Engineer: The target is acyl carrier protein from Cyanobacteriota.

Target sequence: MTQDPPNNTTNKSHHTAEEIQLWLLSNIATQMGIEPDEIDIREPLDTYGLDSVQAIILIKKAEKLLGFKLSPMLLWHYPTIASLAERLAEELATSESETFQI

Starting nanobody sequence: EVQLLESGGGEVQPGGSLRLSCAASGFTFSEYIMSWYRQAPGKQREWVSEIEPDGDTFYAESVKGRFTISRDNAKNTLYLQMSSLRAEDTAVYYCAKLVISENKMGPDHWGQGTLVTVKP

The two are predicted to dock like this:
């Protein structure tokens, strides 16, 4: 018996790179005390004064959002919002694919 | 003085395996994040893998499932077990000691590198 395709199965538990990018933008803007429009997603975040302590705080928030452990060095490896969001989306997709849906 | 000395590079066929080692001295090895980077000819140095003091490991997507990082704190040695090697894995592989402090995040010391060549 074949089952009809489910409606919108990825709505709230699966974050896209764009959703993660928006989350990062909002949280970094709040953390730095600046407006989101002042941030270029392709610019290294240390340009806006984000230091190592603030990077770790951001990573811990992202761990809480995504539900899995992240490298504390992640912003060294992926220093822009665009690159970080893409990496986090890859990490999330890998984590969810290991939990096979039945 | 911090010293990192890589070894174990060589030529290998596609699909083959190699194990790299990095002998460390001059610091308390067990307290630091250790990592592997690589640099292919004409390319920028890229992150490959890292291992935390608590044993957690992280990998670049391009090597996940094929490479395994490990450490032996009694021997002050970092390892990279590489398997299912491909032509695009050809590079000089570097051991790095990573730091996180108020004013610095990233590699603060590098080894001299060991060449891995995957023949066509």
């Amino acid at each position: 018996m074949t089952q009809d395709p489910p409606n919108n199965t990825t709505n709230k538990s699966h974050h896209t790179a764009e959703e993660i990018q928006l989350w990062l933008l909002s949280n970094i803007a709040t953390q730095m005390g600046i407006e989101p429009d002042e941030i270029d997603i392709r610019e290294p975040l240390d340009t806006y004064g984000l230091d190592s302590v603030q990077a770790i705080i951001l990573i811990k928030k992202a761990e809480k959002l995504l539900g899995f452990k992240l490298s504390p060095m992640l912003l060294w490896h992926y220093p822009t919002i665009a690159s970080l969001a893409e990496r986090l989306a890859e990490e999330l997709a890998t984590s969810e694919s290991e939990t096979f849906q039945i | 003085e911090v010293q990192l000395l890589e070894s174990g590079g060589g030529e290998v066929q596609p699909g083959g395996s190699l194990r790299l080692s990095c002998a460390a001295s001059g610091f308390t090895f067990s307290e630091y994040i250790m990592s592997w980077y690589r640099q292919a000819p004409g390319k920028q140095r890229e992150w490959v893998s890292e291992i935390e003091p608590d044993g957690d490991t992280f990998y670049a997507e391009s090597v996940k499932g094929r490479f395994t990082i490990s450490r032996d704190n009694a021997k002050n040695t970092l390892y990279l077990q590489m398997s299912s090697l491909r032509a695009e894995d050809t590079a000089v592989y570097y051991c790095a000691k990573l730091v996180i402090s108020e004013n610095k995040m990233g590699p603060d010391h590098w080894g001299q590198g060991t060449l891995v060549t995957v023949k066509p």

Analyst: Every structure and binding outcome here is a prediction from a computed model, not a measurement.

Engineer: Numbering sequentially along each chain, what does Lys104Thr do in the binder's CDR3?

Analyst: It is predicted to be tolerated, and the starting design remains the running best. Lysine only grazes the target's Ser52, and threonine does the same, so the long, positive side chain appears to contribute little here.

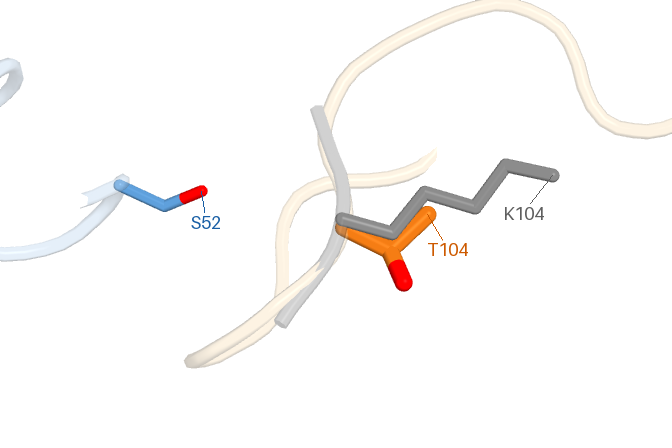
Lys104Thr near the target's Ser52, with the old side chain gray, the new one orange and the target's residues blue. In every panel, a dashed line is a polar contact in that particular model; only those that persist from model to model count as bonds in the text.

Engineer: What about Leu98His+Met105Phe, both in CDR3?

Analyst: Predicted binding is about the same, so neither substitution is kept. Histidine lies against the target's Met73 as leucine does, and phenylalanine takes over methionine's contacts with the target's Ser52, Ile56, Met73 and Trp76. The rings fit but find no new partners, though a gain from one could be masking a loss from the other.

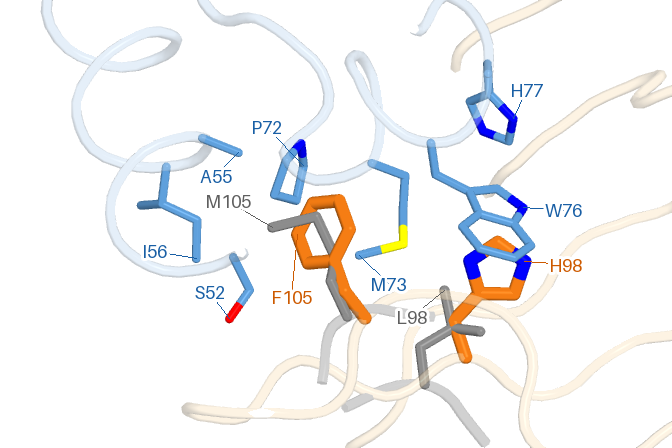
Leu98His+Met105Phe among target residues including Ser52, Ile56, Met73 and Trp76.

Engineer: And Leu98Met on its own?

Analyst: That is predicted to improve binding, and it becomes the running best. Both side chains rest on the target's Met73, so the contacts alone don't explain the gain. Unbranched, flexible methionine may settle more closely against this nonpolar neighbor.

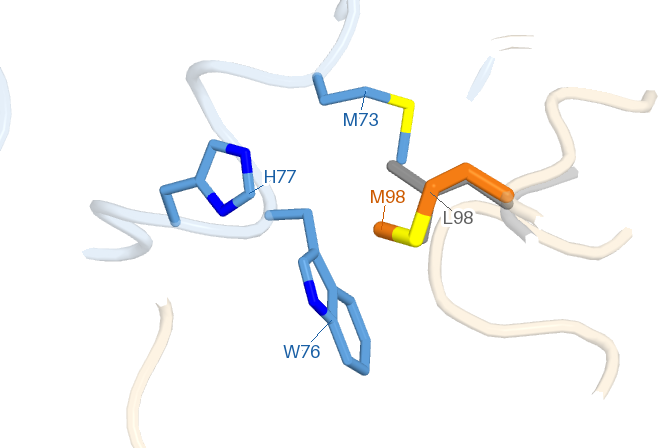
Leu98Met beside the target's Met73, Trp76 and His77.

Engineer: With Met98 in place, how does Glu50Phe in CDR2 fare?

Analyst: Predicted binding is far weaker, and the candidate is dropped. Glutamate hydrogen-bonds to the target's Ser71 and His77 while leaning on Met73. With phenylalanine, the binder cannot be placed reliably, so there are no new contacts to read. A bulky ring that cannot make those hydrogen bonds probably suits this polar spot poorly.

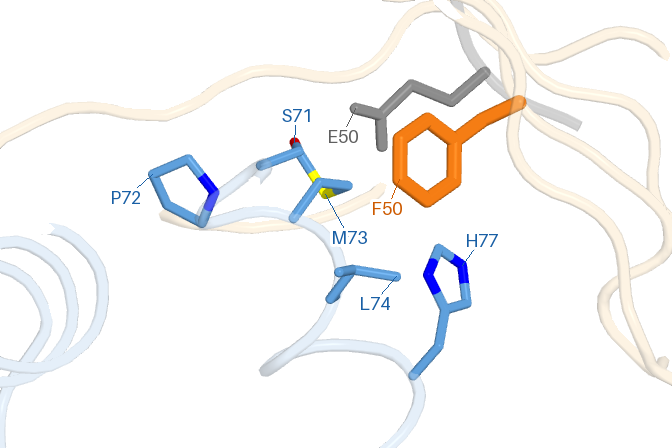
Glu50Phe with the target's Ser71, Pro72, Met73, Leu74 and His77.

Engineer: What happens with Ser101Glu in CDR3?

Analyst: The predicted effect is neutral, and the running best keeps serine. Either residue hydrogen-bonds to the target's Ser52 through its own backbone, which may be why a longer, charged side chain makes little difference.

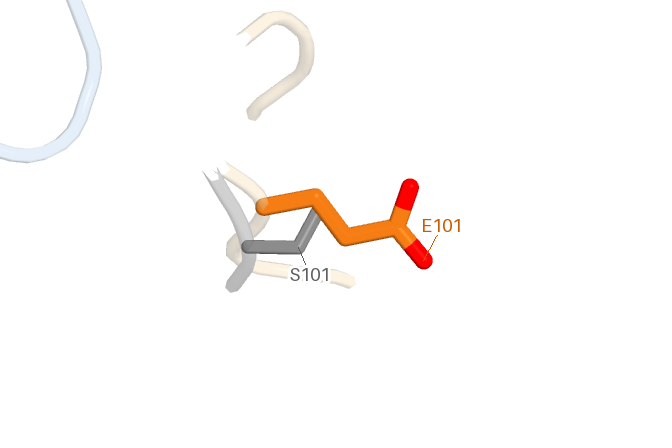
Ser101Glu, with no target residue close enough to be drawn.

Engineer: How about Glu52Lys+Gly106Glu, in CDR2 and CDR3?

Analyst: The pair is predicted to be severely damaging and is discarded. In the running best, the binder's Glu52 sits against the target's Pro72, and its Gly106 brushes the target's Met73 and Trp76. The candidate has no dependable bound arrangement. Reversing a charge near the target's Lys69 could be responsible, as could adding bulk where glycine has none, but the effects can't be separated.

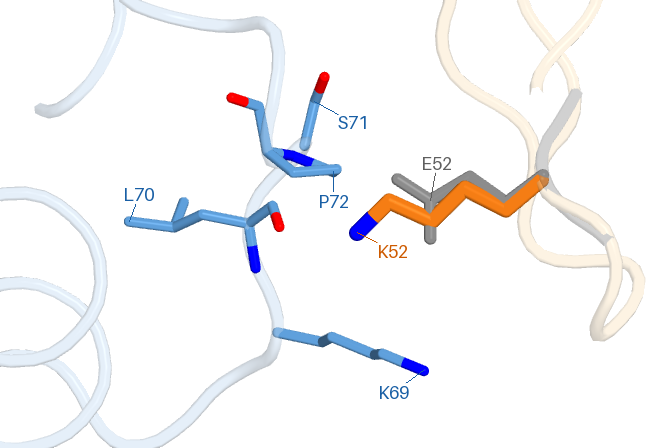
Glu52Lys laid onto the earlier design's pose, with the target's Lys69, Leu70, Ser71 and Pro72.

Engineer: What does Gly106Val do alone?

Analyst: It is predicted to impair binding greatly, so glycine stays. Its light contact with the target's Met73 and Trp76 gives way to a complex too uncertain to interpret. There may be no room for a side chain, or CDR3 may need a backbone shape that glycine adopts easily. Either reason would also fit the candidate containing Gly106Glu.

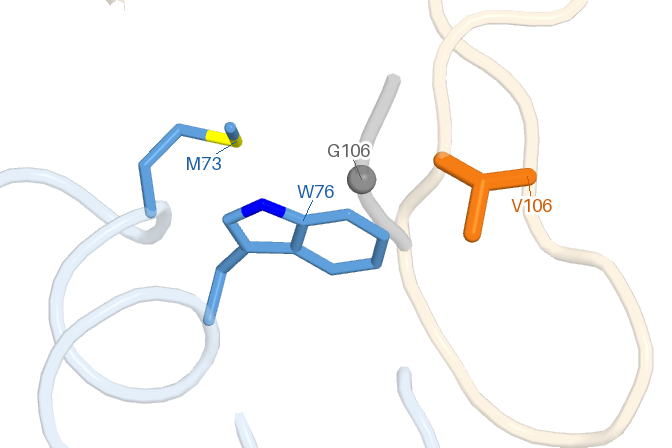
Gly106Val next to the target's Met73 and Trp76.

Engineer: What comes of Tyr59Trp+Ser101Asp, in CDR2 and CDR3?

Analyst: Predicted binding is stronger, and both substitutions join Met98 in the running best. Each position keeps its backbone hydrogen bond, 59 to the target's Arg87 and 101 to the target's Ser52.

The contacts shift elsewhere. The binder's framework Lys64 gains a hydrogen bond to the target's Thr94 and is no longer close to the like charge of Arg87, while the binder's Ile100 loses touch with the target's Pro72. A small repositioning that eases repulsion could explain the gain, but neither substitution can be credited alone.

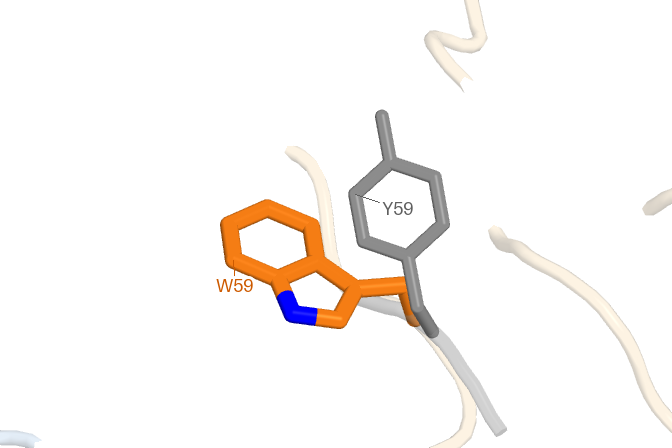
Tyr59Trp, with no target residue near enough to be drawn.

Engineer: And Glu50Gln+Met98Tyr on that background?

Analyst: The predicted effect is strongly negative, and neither is carried forward. Beforehand, the binder's Glu50 and Met98 both touch the target's Met73, with Glu50 also hydrogen-bonded to the target's Ser71 and His77. Afterward, no trustworthy placement emerges. Glutamine removes a charge that may strengthen those bonds, and tyrosine may crowd Met73. Either or both could be at fault.

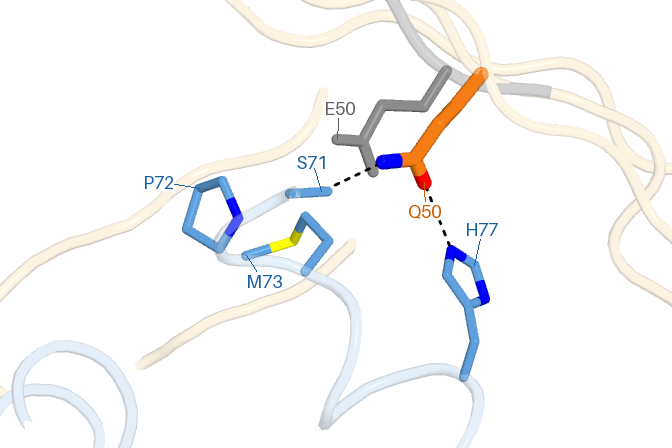
Glu50Gln with the target's Ser71, Pro72, Met73 and His77.

Engineer: How does Met105Tyr in CDR3 fare?

Analyst: It is predicted to be advantageous and enters the running best. Methionine at this stage contacts the target's Ser52, Met73 and Trp76. Tyrosine keeps those, extends to Ala55 and Leu75, and hydrogen-bonds to the target's backbone at Pro72 and Leu75. The binder's Ile100 also regains its contact with Pro72. The ring seems to fill a largely nonpolar recess while holding its hydroxyl where backbone groups can meet it.

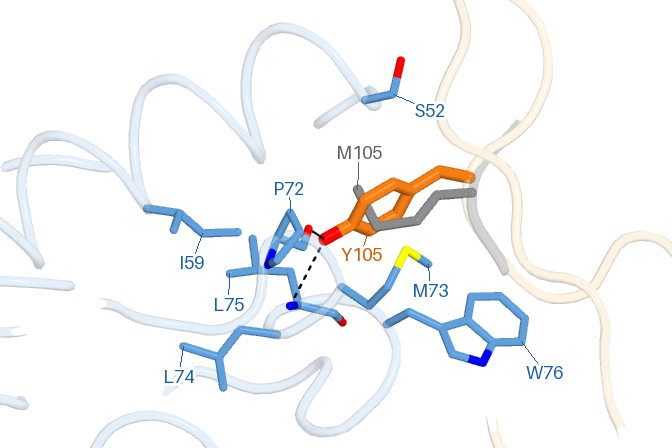
Met105Tyr among target residues including Ser52, Pro72, Met73, Leu75 and Trp76.

Engineer: What about Ile100Leu+Lys104Arg in the same loop?

Analyst: Predicted binding is much weaker, so the running best stands. Isoleucine lies against the target's Ile56, Pro72 and Met73, whereas leucine misses Pro72. Lysine's faint contact with the target's Ser52 goes too, as arginine finds no stable partner. Since Lys104Thr is tolerated, the altered branching at position 100 is the likelier cause, but this candidate doesn't isolate it.

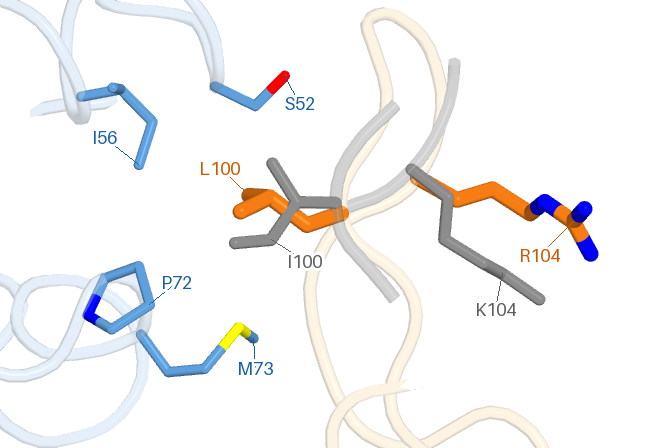
Ile100Leu+Lys104Arg with the target's Ser52, Ile56, Pro72 and Met73.

Engineer: What is the effect of Tyr105Phe?

Analyst: It is predicted to be highly damaging, and tyrosine stays. Phenylalanine touches the same target residues, Ser52, Ala55, Met73, Leu75 and Trp76, but loses the hydrogen bonds to the backbone of Pro72 and Leu75. The side chains differ only by a hydroxyl, which points to those bonds as a major part of tyrosine's advantage.

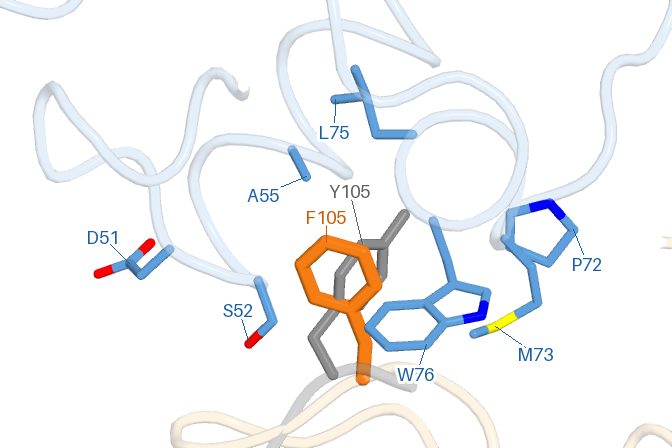
Tyr105Phe among target residues including Ala55, Pro72, Met73, Leu75 and Trp76.

Engineer: And Phe58Tyr in CDR2?

Analyst: Predicted binding is essentially unchanged, and the substitution isn't adopted. Tyrosine keeps phenylalanine's contacts with the target's Leu70 and Ser71 and adds Pro72, while the binder's Glu52 gains a salt bridge to the target's Lys69. Why these additions bring no benefit isn't clear from the contacts.

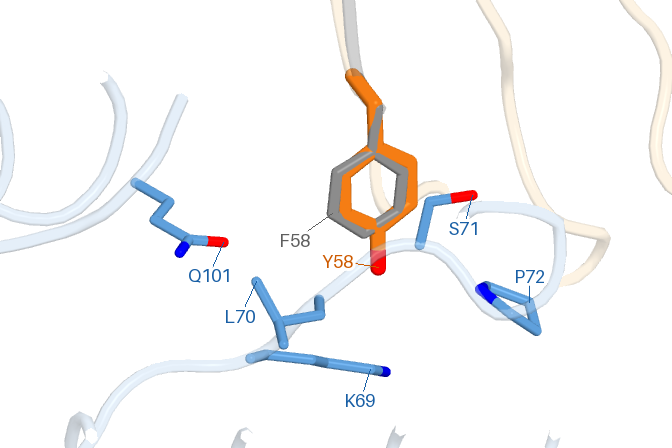
Phe58Tyr beside target residues including Lys69, Leu70, Ser71 and Pro72.

Engineer: What does Tyr105Leu do?

Analyst: It is predicted to impair binding sharply and is set aside. Leucine reaches only the target's Met73 and Trp76, giving up Ser52, Ala55, Leu75 and the backbone hydrogen bonds. In the binder's framework, Trp47 also loses its hydrogen bond to the target's His77, and Glu61 its contact with the target's Glu90. Being hydrophobic is apparently not enough to match tyrosine.

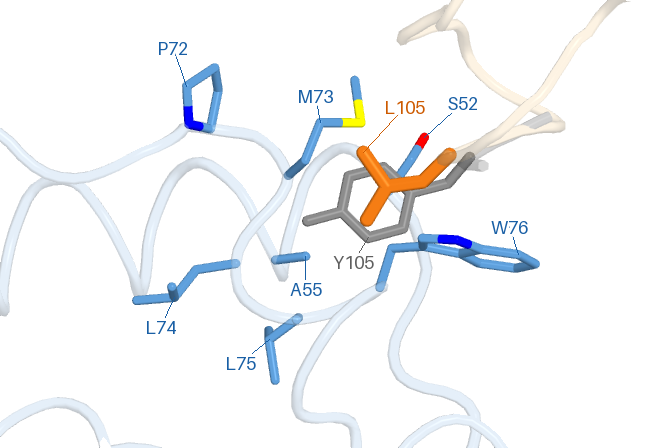
Tyr105Leu with target residues including Ser52, Ala55, Met73, Leu75 and Trp76.

Engineer: How about Tyr105Gln?

Analyst: The predicted effect is negative, though less so than with leucine or phenylalanine, and the running best is unchanged. Glutamine retains only the contacts with the target's Met73 and Trp76. Its amide can form hydrogen bonds, yet it makes none of tyrosine's, probably because it is too short to reach the same backbone groups.

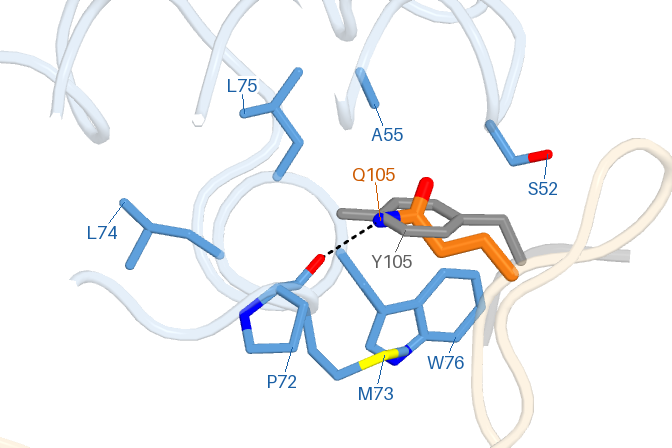
Tyr105Gln with target residues including Pro72, Met73, Leu75 and Trp76.

Engineer: What does Gly106Val do now that Trp59, Asp101 and Tyr105 are in the binder?

Analyst: Predicted binding is again far weaker, so glycine is retained. Glycine skims the target's Met73 and Trp76, whereas the valine candidate has no credible position on the target. The gains elsewhere don't rescue it, which suggests a local limit on space or loop shape.

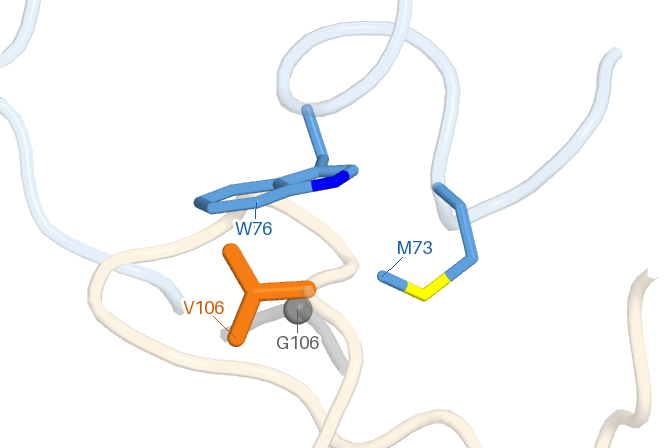
Gly106Val laid onto the earlier design's pose, with the target's Met73 and Trp76.

Engineer: What happens with Ile33Tyr in CDR1?

Analyst: It is predicted to be very damaging and is not kept. Isoleucine rests against the target's Met73, and with tyrosine the modeled complex is too uncertain to assign contacts. Several binder side chains already surround Met73, so a large ring may not fit among them.

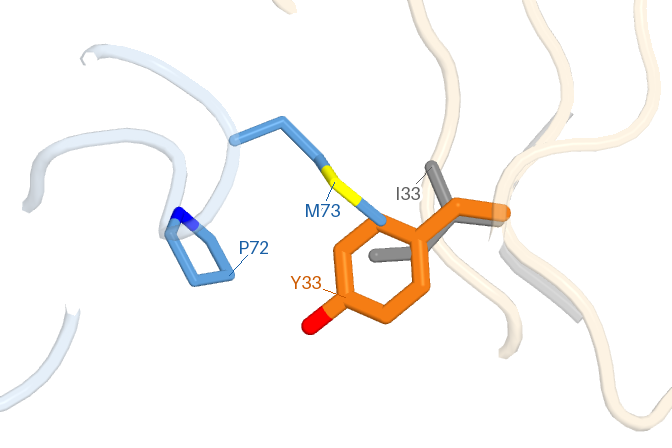
Ile33Tyr near the target's Pro72 and Met73.

Engineer: Which design is best overall?

Analyst: The one carrying Tyr59Trp+Leu98Met+Ser101Asp+Met105Tyr. Its predicted binding is far stronger than the starting design's, with moderate confidence in the modeled interface.

Final sequence: EVQLLESGGGEVQPGGSLRLSCAASGFTFSEYIMSWYRQAPGKQREWVSEIEPDGDTFWAESVKGRFTISRDNAKNTLYLQMSSLRAEDTAVYYCAKMVIDENKYGPDHWGQGTLVTVKP

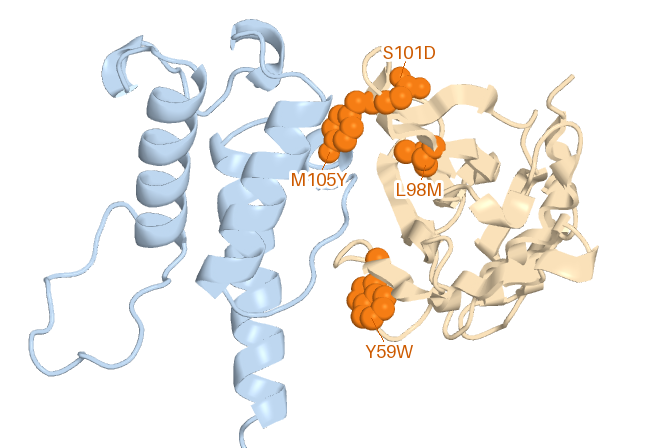
The whole final complex, with the target pale blue, the binder pale orange and the side chains that differ from the start as orange spheres.

Engineer: What does this target want from a binder?

Analyst: The predictions favor a close, mostly nonpolar fit around the target's Met73 and Trp76, secured by well-placed hydrogen bonds. The clearest preference is tyrosine at binder position 105, with a ring for packing and a hydroxyl that reaches the target's backbone. Phenylalanine, leucine and glutamine all fall short of it. Around Met73, the predictions favor methionine over leucine at binder position 98 and isoleucine over tyrosine at 33. They also support isoleucine at 100, though that rests on a paired substitution.

On the polar side, they favor keeping the binder's Glu50 against the target's Ser71 and His77. The framework's Tyr37 and Trp47 hydrogen-bond to the target's Trp76 and His77 respectively, but no candidate tests them. The binder's Trp59 and Asp101 bond through their backbones and are favored as a pair, while position 58 accepts phenylalanine or tyrosine, and 104 lysine or threonine.

The predictions argue against replacing the binder's Gly106, putting bulky rings at 33 or 50, or removing the hydroxyl at 105. Where the modeled fit is this close, even a substitution that looks conservative can be costly.